Mutating a minibinder against an acyl-CoA thioesterase

The target is an acyl-CoA thioesterase from an Actinomycetota bacterium.

Target sequence: MVVVPVYRRFSDLDPLGHVNNVVYHDYLQEARVVQMNDIGSIVNAEFAQIVVKQEIHHIKPLSYSREPIMIEVSLTSLTRATYTLAYRVFDETGELVAEATSQLAVVDPSSGRPIRIPEVIAERLKGPA

Starting binder: GNSSSMPGRRAKEAEIARALAKYYNIATDSSVSAARKKKIRKKLRKKAKEYKTSEEREELRRSIKFMLRFAKKQGAKEAVKFLKKLLKEVEQ

Co-folded model of the target and the binder:
């Protein structure tokens, strides 16, 4: 489990002054990129990761703040070729505003076909030994 | 919107926030050795020293206070203890 600070932009707001629901997908992506970097992502381009499914449950609207939101990212399942991440999104006061899941598939970048998750990546997703 | 239109200040603020979060993640992981926790604390102190102007120092204090509030809300006692010490060191 890792927590990632993500900054809102003024342009993220809808006319009601709330973060547009579509923009949450960008925040989750930023959190995923940071999570992979923090666990020692593979710089080798032998495989790619694609989002197969992403679901967001909105609990409370976000308004603008200069302070970051905090996104907690954790692994909830791991199969041979896919993994699922769970997210908890907290506003600047530490209040839960959204929950989400992403299912990712690991694929061969040239063919787009699913491949077995390399053991090194699987172990890093599970956490330190 | 374009975060690159605010050079230096926003980049440094985001950089320290990520460094503080990285420390928090290590500190709250019970499987991480005391030696690795000590190493990340040293890295965070070194990063903090890059903040030299009075405005940069104020942003550093603000970021530490934010992470401290988050750590308290989450009940992360070890992180709270170190972040309080770091804040005191930065205020000197």
């Amino acid at each position: 489990m890792v927590v990632v600070p993500v900054y809102r932009r003024f342009s993220d707001l809808d006319p009601l002054g709330h973060v547009n629901n579509v923009v949450y997908h960008d925040y989750l992506q930023e959190a995923r990129v940071v999570q992979m970097n923090d666990i020692g992502s593979i710089v080798n381009a032998e495989f790619a990761q694609i989002v197969v499914k992403q679901e967001i449950h909105h609990i409370k609207p976000l308004s603008y703040s200069r302070e970051p939101i905090m996104i907690e990212v954790s692994l909830t399942s791991l199969t041979r070729a896919t993994y699922t991440l769970a997210y908890r999104v907290f506003d600047e006061t530490g209040e839960l505003v959204a929950e989400a899941t992403s299912q990712l598939a690991v694929v061969d970048p040239s063919s787009g076909r699913p491949i077995r998750i390399p053991e090194v990546i699987a172990e890093r997703l599970k956490g330190p030994a | 919107g374009n975060s690159s239109s605010m050079p230096g200040r926003r980049a440094k603020e985001a950089e320290i926030a990520r460094a503080l979060a990285k420390y928090y993640n290590i500190a709250t992981d019970s499987s991480v050795s005391a030696a690795r926790k000590k190493k990340i604390r040293k890295k965070l102190r070194k990063k903090a020293k890059e903040y030299k102007t009075s405005e940069e120092r104020e942003e550093l204090r603000r970021s530490i206070k934010f992470m401290l509030r988050f750590a308290k809300k989450q009940g992360a006692k070890e992180a709270v203890k170190f972040l309080k010490k770091l804040l005191k060191e930065v205020e000197q």

All structures and effects described here come from computation, not from experiment.

Step 1. Binder E13 and R69 form salt bridges with target R66 and E67, respectively. Does mutating E to L at position 13 and R to E at position 69 weaken predicted binding? Result: Yes, it does, and the starting design remains the parent. L13 rests against target Y7, but both bridges are gone and E69 finds no lasting partner. Placing an acid near target E67 is probably unfavorable.

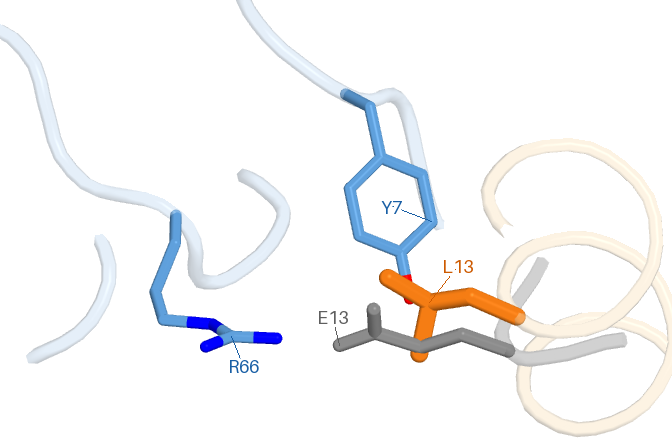
E to L at position 13 near target Y7 and R66, with the old side chain gray, the new one orange and target residues blue. The close-ups each come from a single predicted structure, whose polar contacts are dashed; only those that persist from model to model count as bonds in the text.

Step 2. Binder R18 lies against target V34, and binder Y24 against target V3. What do R to F at position 18 and Y to H at position 24 do to predicted affinity? Result: They lower it, so the parent stays. F18 meets target P5, H24 only grazes target V3, and binder R69 loses its salt bridge. The smaller, more polar histidine may cover the valine poorly, though either mutation could be responsible.

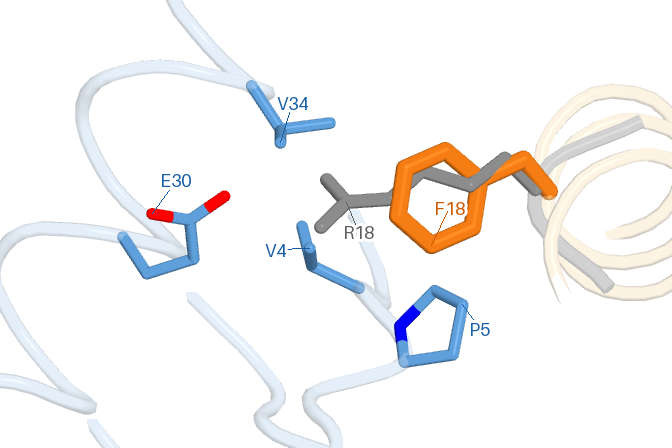
R to F at position 18, with target V4, P5, E30 and V34.

Step 3. Binder E13 pairs with target R66, and binder A21 sits on target P5. Do E to Q at position 13 and A to L at position 21 reduce the binder's modelled hold? Result: Yes, greatly, and both are discarded. The binder can no longer be placed reliably, so there are no contacts to interpret. One possibility is that leucine is too bulky for the space beside the proline.

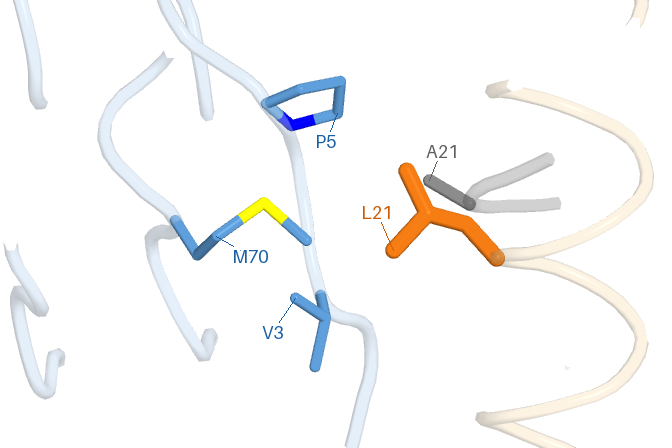
A to L at position 21, with target V3, P5 and M70.

Step 4. Binder E13 bridges to target R66, while binder A14 touches target Y7. Weaker or stronger in the prediction: the binder with E to N at position 13 and A to E at position 14? Result: Neither, and the parent stays. N13 brushes target Y7, and E14 lies against that ring. The bridge from position 13 seems dispensable, unless E14 makes up for its loss.

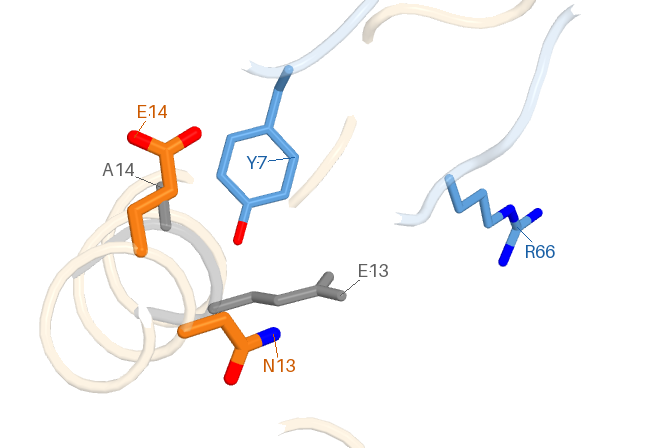
E to N at position 13 and A to E at position 14, with target Y7 and R66.

Step 5. Binder R10 is near the similarly charged target R66, and binder F70 nestles against target V3, M70 and F90. How do R to D at position 10 and F to L at position 70 alter the computed interaction? Result: It is greatly diminished, and neither is kept. No dependable binding arrangement emerges. Leucine may underfill the hydrophobic patch, or the arginine may be useful despite its charge.

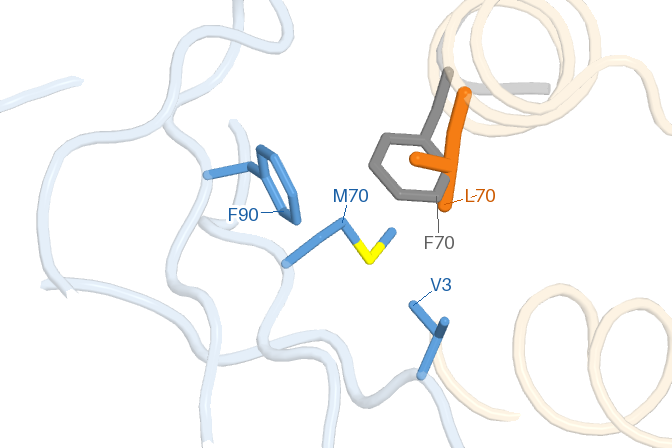
F to L at position 70, with target V3, M70 and F90.

Step 6. Binder R18 contacts target V34, and binder K73 contacts target G94. Do R to K at position 18 and K to E at position 73 weaken predicted binding? Result: Yes, they do, so the parent stands. K18 scarcely reaches target P5, while E73 still meets target G94. Lost arginine packing could explain this, as could an added negative charge beside an acidic target loop.

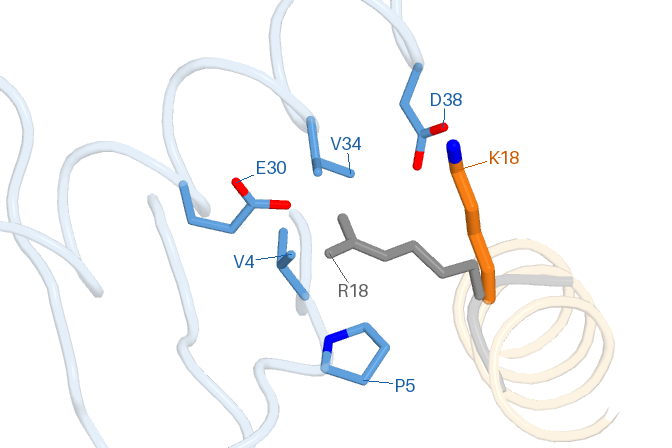
R to K at position 18, with target P5, E30, V34 and D38.

Step 7. Binder E13 pairs with target R66, and binder F66 covers target E67, P68, M70 and E92. What do E to L at position 13 and F to V at position 66 do to expected affinity? Result: They leave it about the same and are not kept. L13 skims target Y7, V66 retains target E67 and P68, and binder R69 gains a hydrogen bond to the target E92 backbone, perhaps compensating. Tolerance of L13 here points toward position 69 as the problem in step 1.

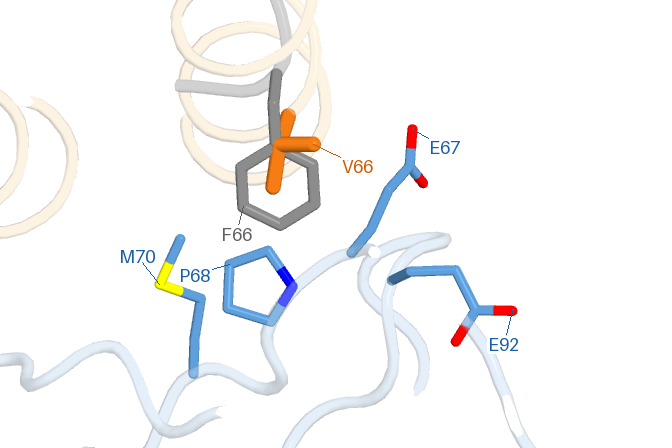
F to V at position 66, with target E67, P68, M70 and E92.

Step 8. Binder A14 rests on target Y7, and binder loop residue D29 grazes target P128. Do A to I at position 14 and D to N at position 29 loosen the modelled hold? Result: No, it becomes firmer, and this design is the new parent. Both new residues touch those same partners only lightly, and binder R10 no longer sits near target R66. Reduced repulsion might help, but that separation also occurs in steps without a gain, so the contacts leave the improvement unexplained.

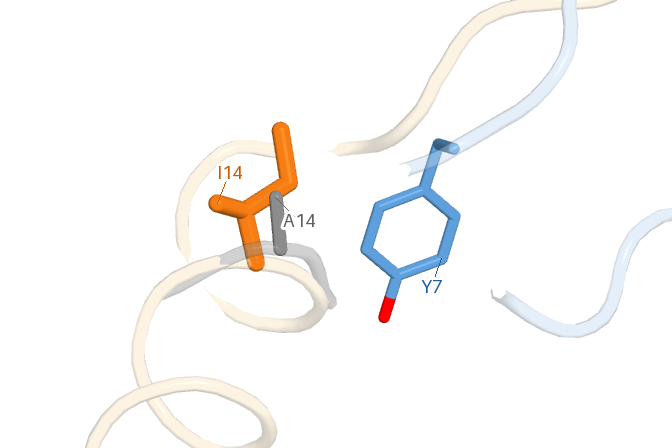
A to I at position 14, with target Y7.

Step 9. In this parent, binder R18 bridges to target E30, while binder N25 touches target V2 and hydrogen-bonds to the target V3 backbone. Is predicted binding weaker or stronger with R to L at position 18 and N to W at position 25? Result: Neither, so the parent stays. L18 meets target P5 and V34, and W25 spreads over target M1, V2, V3 and P128. Added packing and new polar contacts elsewhere plausibly offset the lost bonds.

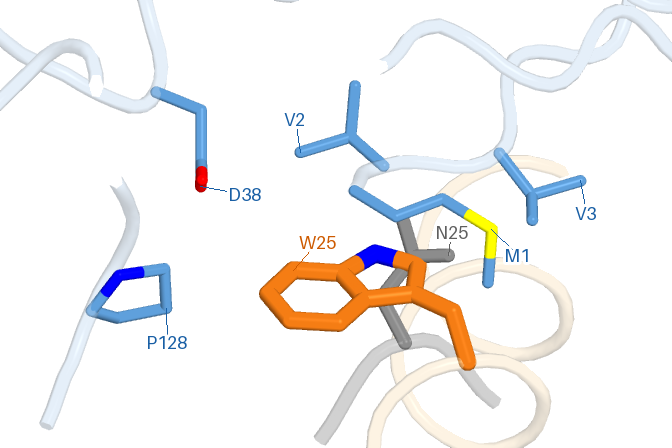
N to W at position 25, with target M1, V2, V3 and P128.

Step 10. Binder R9 touches target Y7 and hydrogen-bonds to the target R66 backbone, and binder A21 sits on target P5. How do R to H at position 9 and A to I at position 21 alter the computed interaction? Result: It is diminished, and both are dropped. H9 makes no stable contact, while I21 reaches target P5 and M70. Together with step 3, this suggests crowding at position 21, although losing the arginine may also matter.

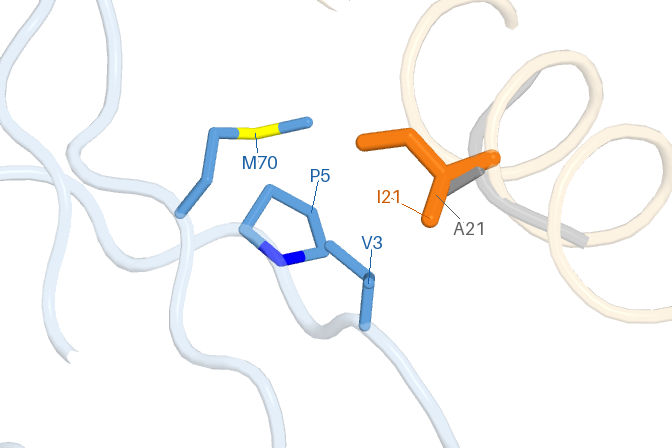
A to I at position 21, with target V3, P5 and M70.

Step 11. Binder I40 has no consistent target partner, and binder M67 leans on target M70. Do I to A at position 40 and M to F at position 67 weaken predicted binding? Result: No, binding looks unaffected, and the parent is retained. F67 also lies against target M70, so one hydrophobic side chain apparently stands in for another here.

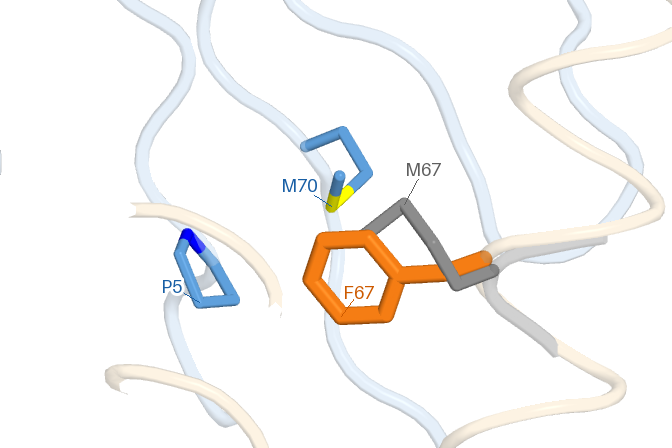
M to F at position 67, with target P5 and M70.

Step 12. Binder A17 touches target Y7, and binder K73 touches target G94. What do A to T at position 17 and K to V at position 73 do to predicted affinity? Result: They raise it, and this design becomes the parent. T17 rests on target P5 and hydrogen-bonds to target Y7, while V73 stays on target G94. Binder R10 now meets target Y7 and bonds to the target R66 backbone, despite their like charges. Threonine's methyl and hydroxyl likely suit the neighboring proline and tyrosine, though neither mutation is tested alone.

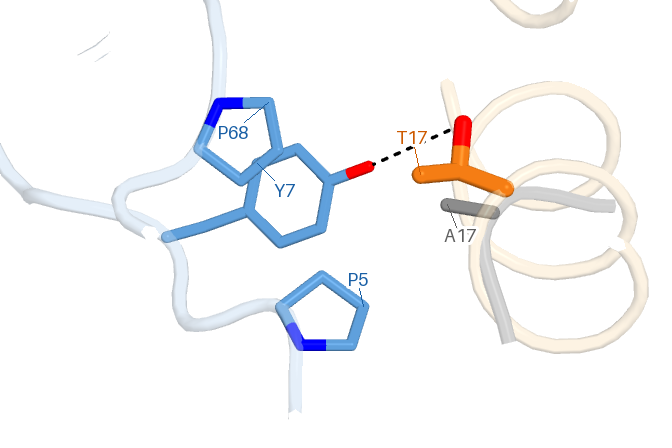
A to T at position 17, with target P5, Y7 and P68.

Step 13. Binder R69 bridges to target E67 and hydrogen-bonds to the target E92 backbone, and binder Q74 lies on target F90. Do R to L at position 69 and Q to V at position 74 reduce the modelled hold? Result: Yes, sharply, and the parent stays. The binder shifts, leaving L69 on target T93, V74 just brushing target E72, and binder E13 near the like charge of target E67. Leucine cannot make arginine's polar bonds, which probably help position this helix.

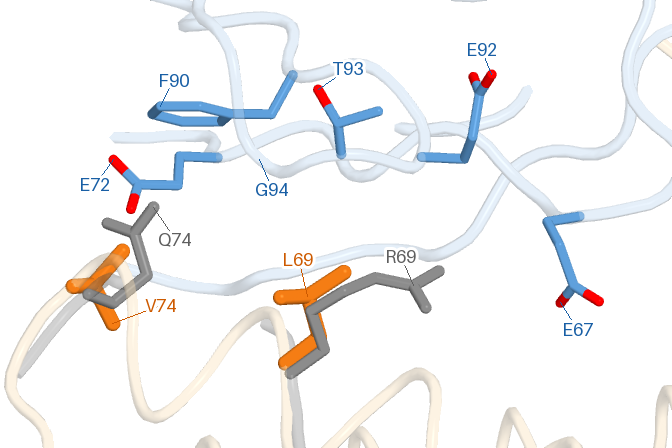
R to L at position 69 and Q to V at position 74, with target E67, E72, F90, E92 and T93.

Step 14. Binder R10 lies against target Y7 and R66, bonding to the latter's backbone, and binder V73 meets target G94. Is expected binding weaker or stronger with R to L at position 10 and V to K at position 73? Result: Much weaker, so neither is kept. L10 loses regular contact, while K73 keeps target G94 and adds a salt bridge to target E95. Losing the arginine's reach and hydrogen bond seems the likelier cause.

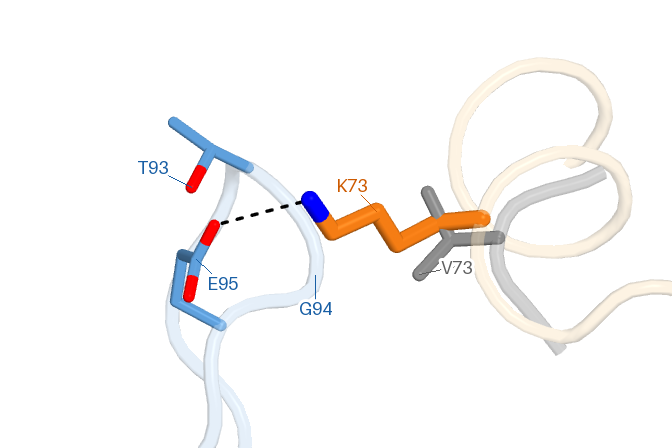
V to K at position 73, with target T93, G94 and E95.

Step 15. Binder loop residue V32 makes no lasting target contact, and binder M67 touches target M70. How do V to I at position 32 and M to F at position 67 alter the computed interaction? Result: It is diminished, and the parent stands. I32 still has no regular partner, and F67 meets target M70. The contacts do not explain the difference from step 11, where both the parent and the accompanying mutation differ.

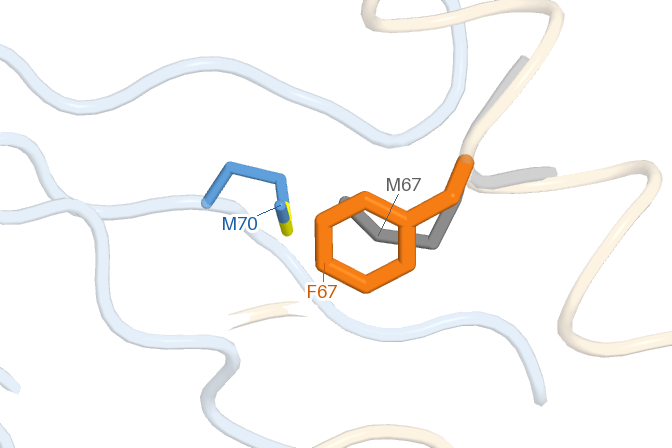
M to F at position 67, with target M70.

Step 16. Binder V73 rests on target G94, and binder Q74 on target F90. Do V to K at position 73 and Q to M at position 74 weaken predicted binding? Result: No, it looks unaffected, and the parent stays. Both contacts persist, and K73 again bridges to target E95. Tolerance of lysine suggests that position 10 drives the loss in step 14.

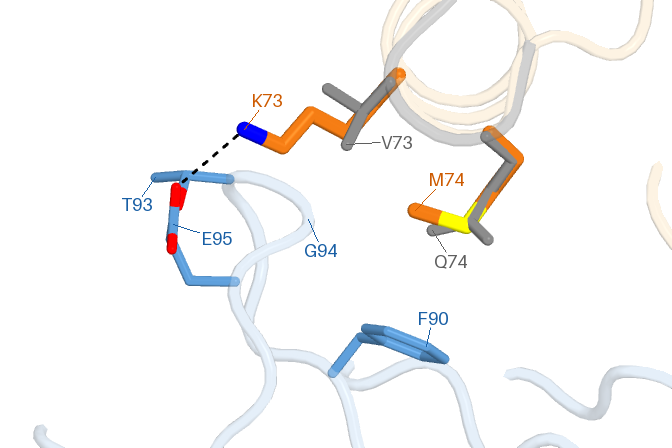
V to K at position 73 and Q to M at position 74, with target F90, G94 and E95.

Step 17. Binder S31 grazes target P128, and binder Q74 contacts target F90. What do S to K at position 31 and Q to M at position 74 do to expected affinity? Result: They leave it essentially unchanged and are not carried forward. K31 only skims target P128, and M74 stays on target F90. Methionine and glutamine, similar in length, probably cover that ring comparably.

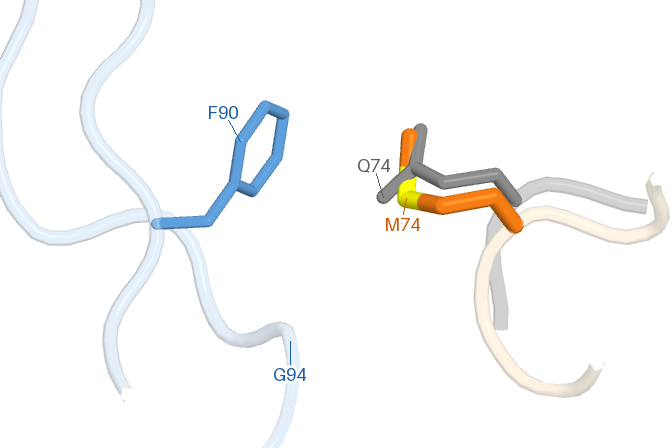
Q to M at position 74, with target F90 and G94.

Step 18. Binder Y51 has no stable target contact, and binder Q74 lies against target F90. Do Y to F at position 51 and Q to M at position 74 loosen the modelled hold? Result: No, the hold is about the same, and the parent is retained. F51 gains no partner and M74 keeps target F90, so the interface presumably changes little.

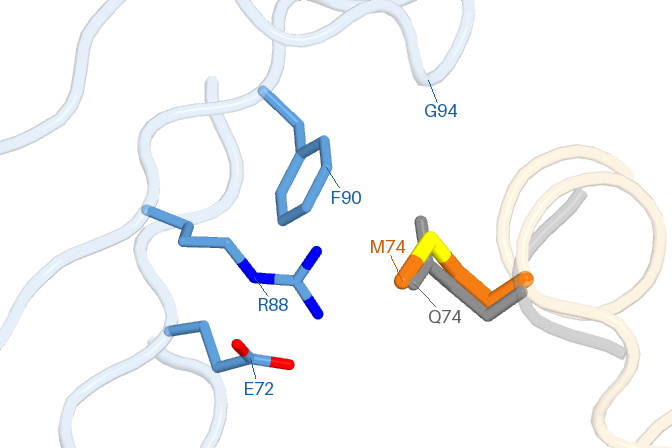
Q to M at position 74, with target E72, R88, F90 and G94.

The best design overall comes from step 12 and is predicted to bind better than the start. It carries A to I at position 14, A to T at position 17, D to N at position 29 and K to V at position 73.

Final binder: GNSSSMPGRRAKEIEITRALAKYYNIATNSSVSAARKKKIRKKLRKKAKEYKTSEEREELRRSIKFMLRFAKVQGAKEAVKFLKKLLKEVEQ

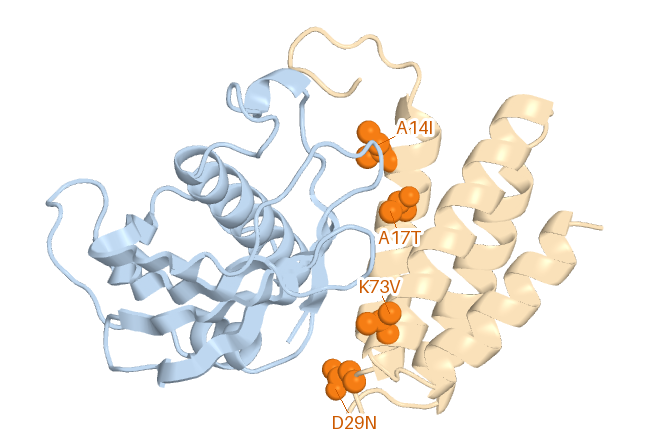
The final complex, with the target pale blue, the binder pale orange and side chains that differ from the start as orange spheres.

The predictions favor a binder that engages this target with its first and third helices. On the first, they favor arginine at position 10 for the target R66 backbone, isoleucine at 14 and threonine at 17 around target Y7, and a small residue at 21 against target P5. Binder Y24 and N25 cover target V2 and V3, and binder R18 pairs with target E30, although hydrophobic residues at 18 and 25 together do about as well.

On the third helix, they favor arginine at 69 for target E67 and E92, phenylalanine at 70 for the patch of target V3, M70 and F90, and hydrophobic residues at 66 and 67. Position 73 appears to accept valine or lysine, and 74 glutamine or methionine. As far as paired mutations can show, the predictions argue against replacing the arginines at 10 and 69, enlarging 21, shrinking 24 or 70, or placing an acid at 69 or 73.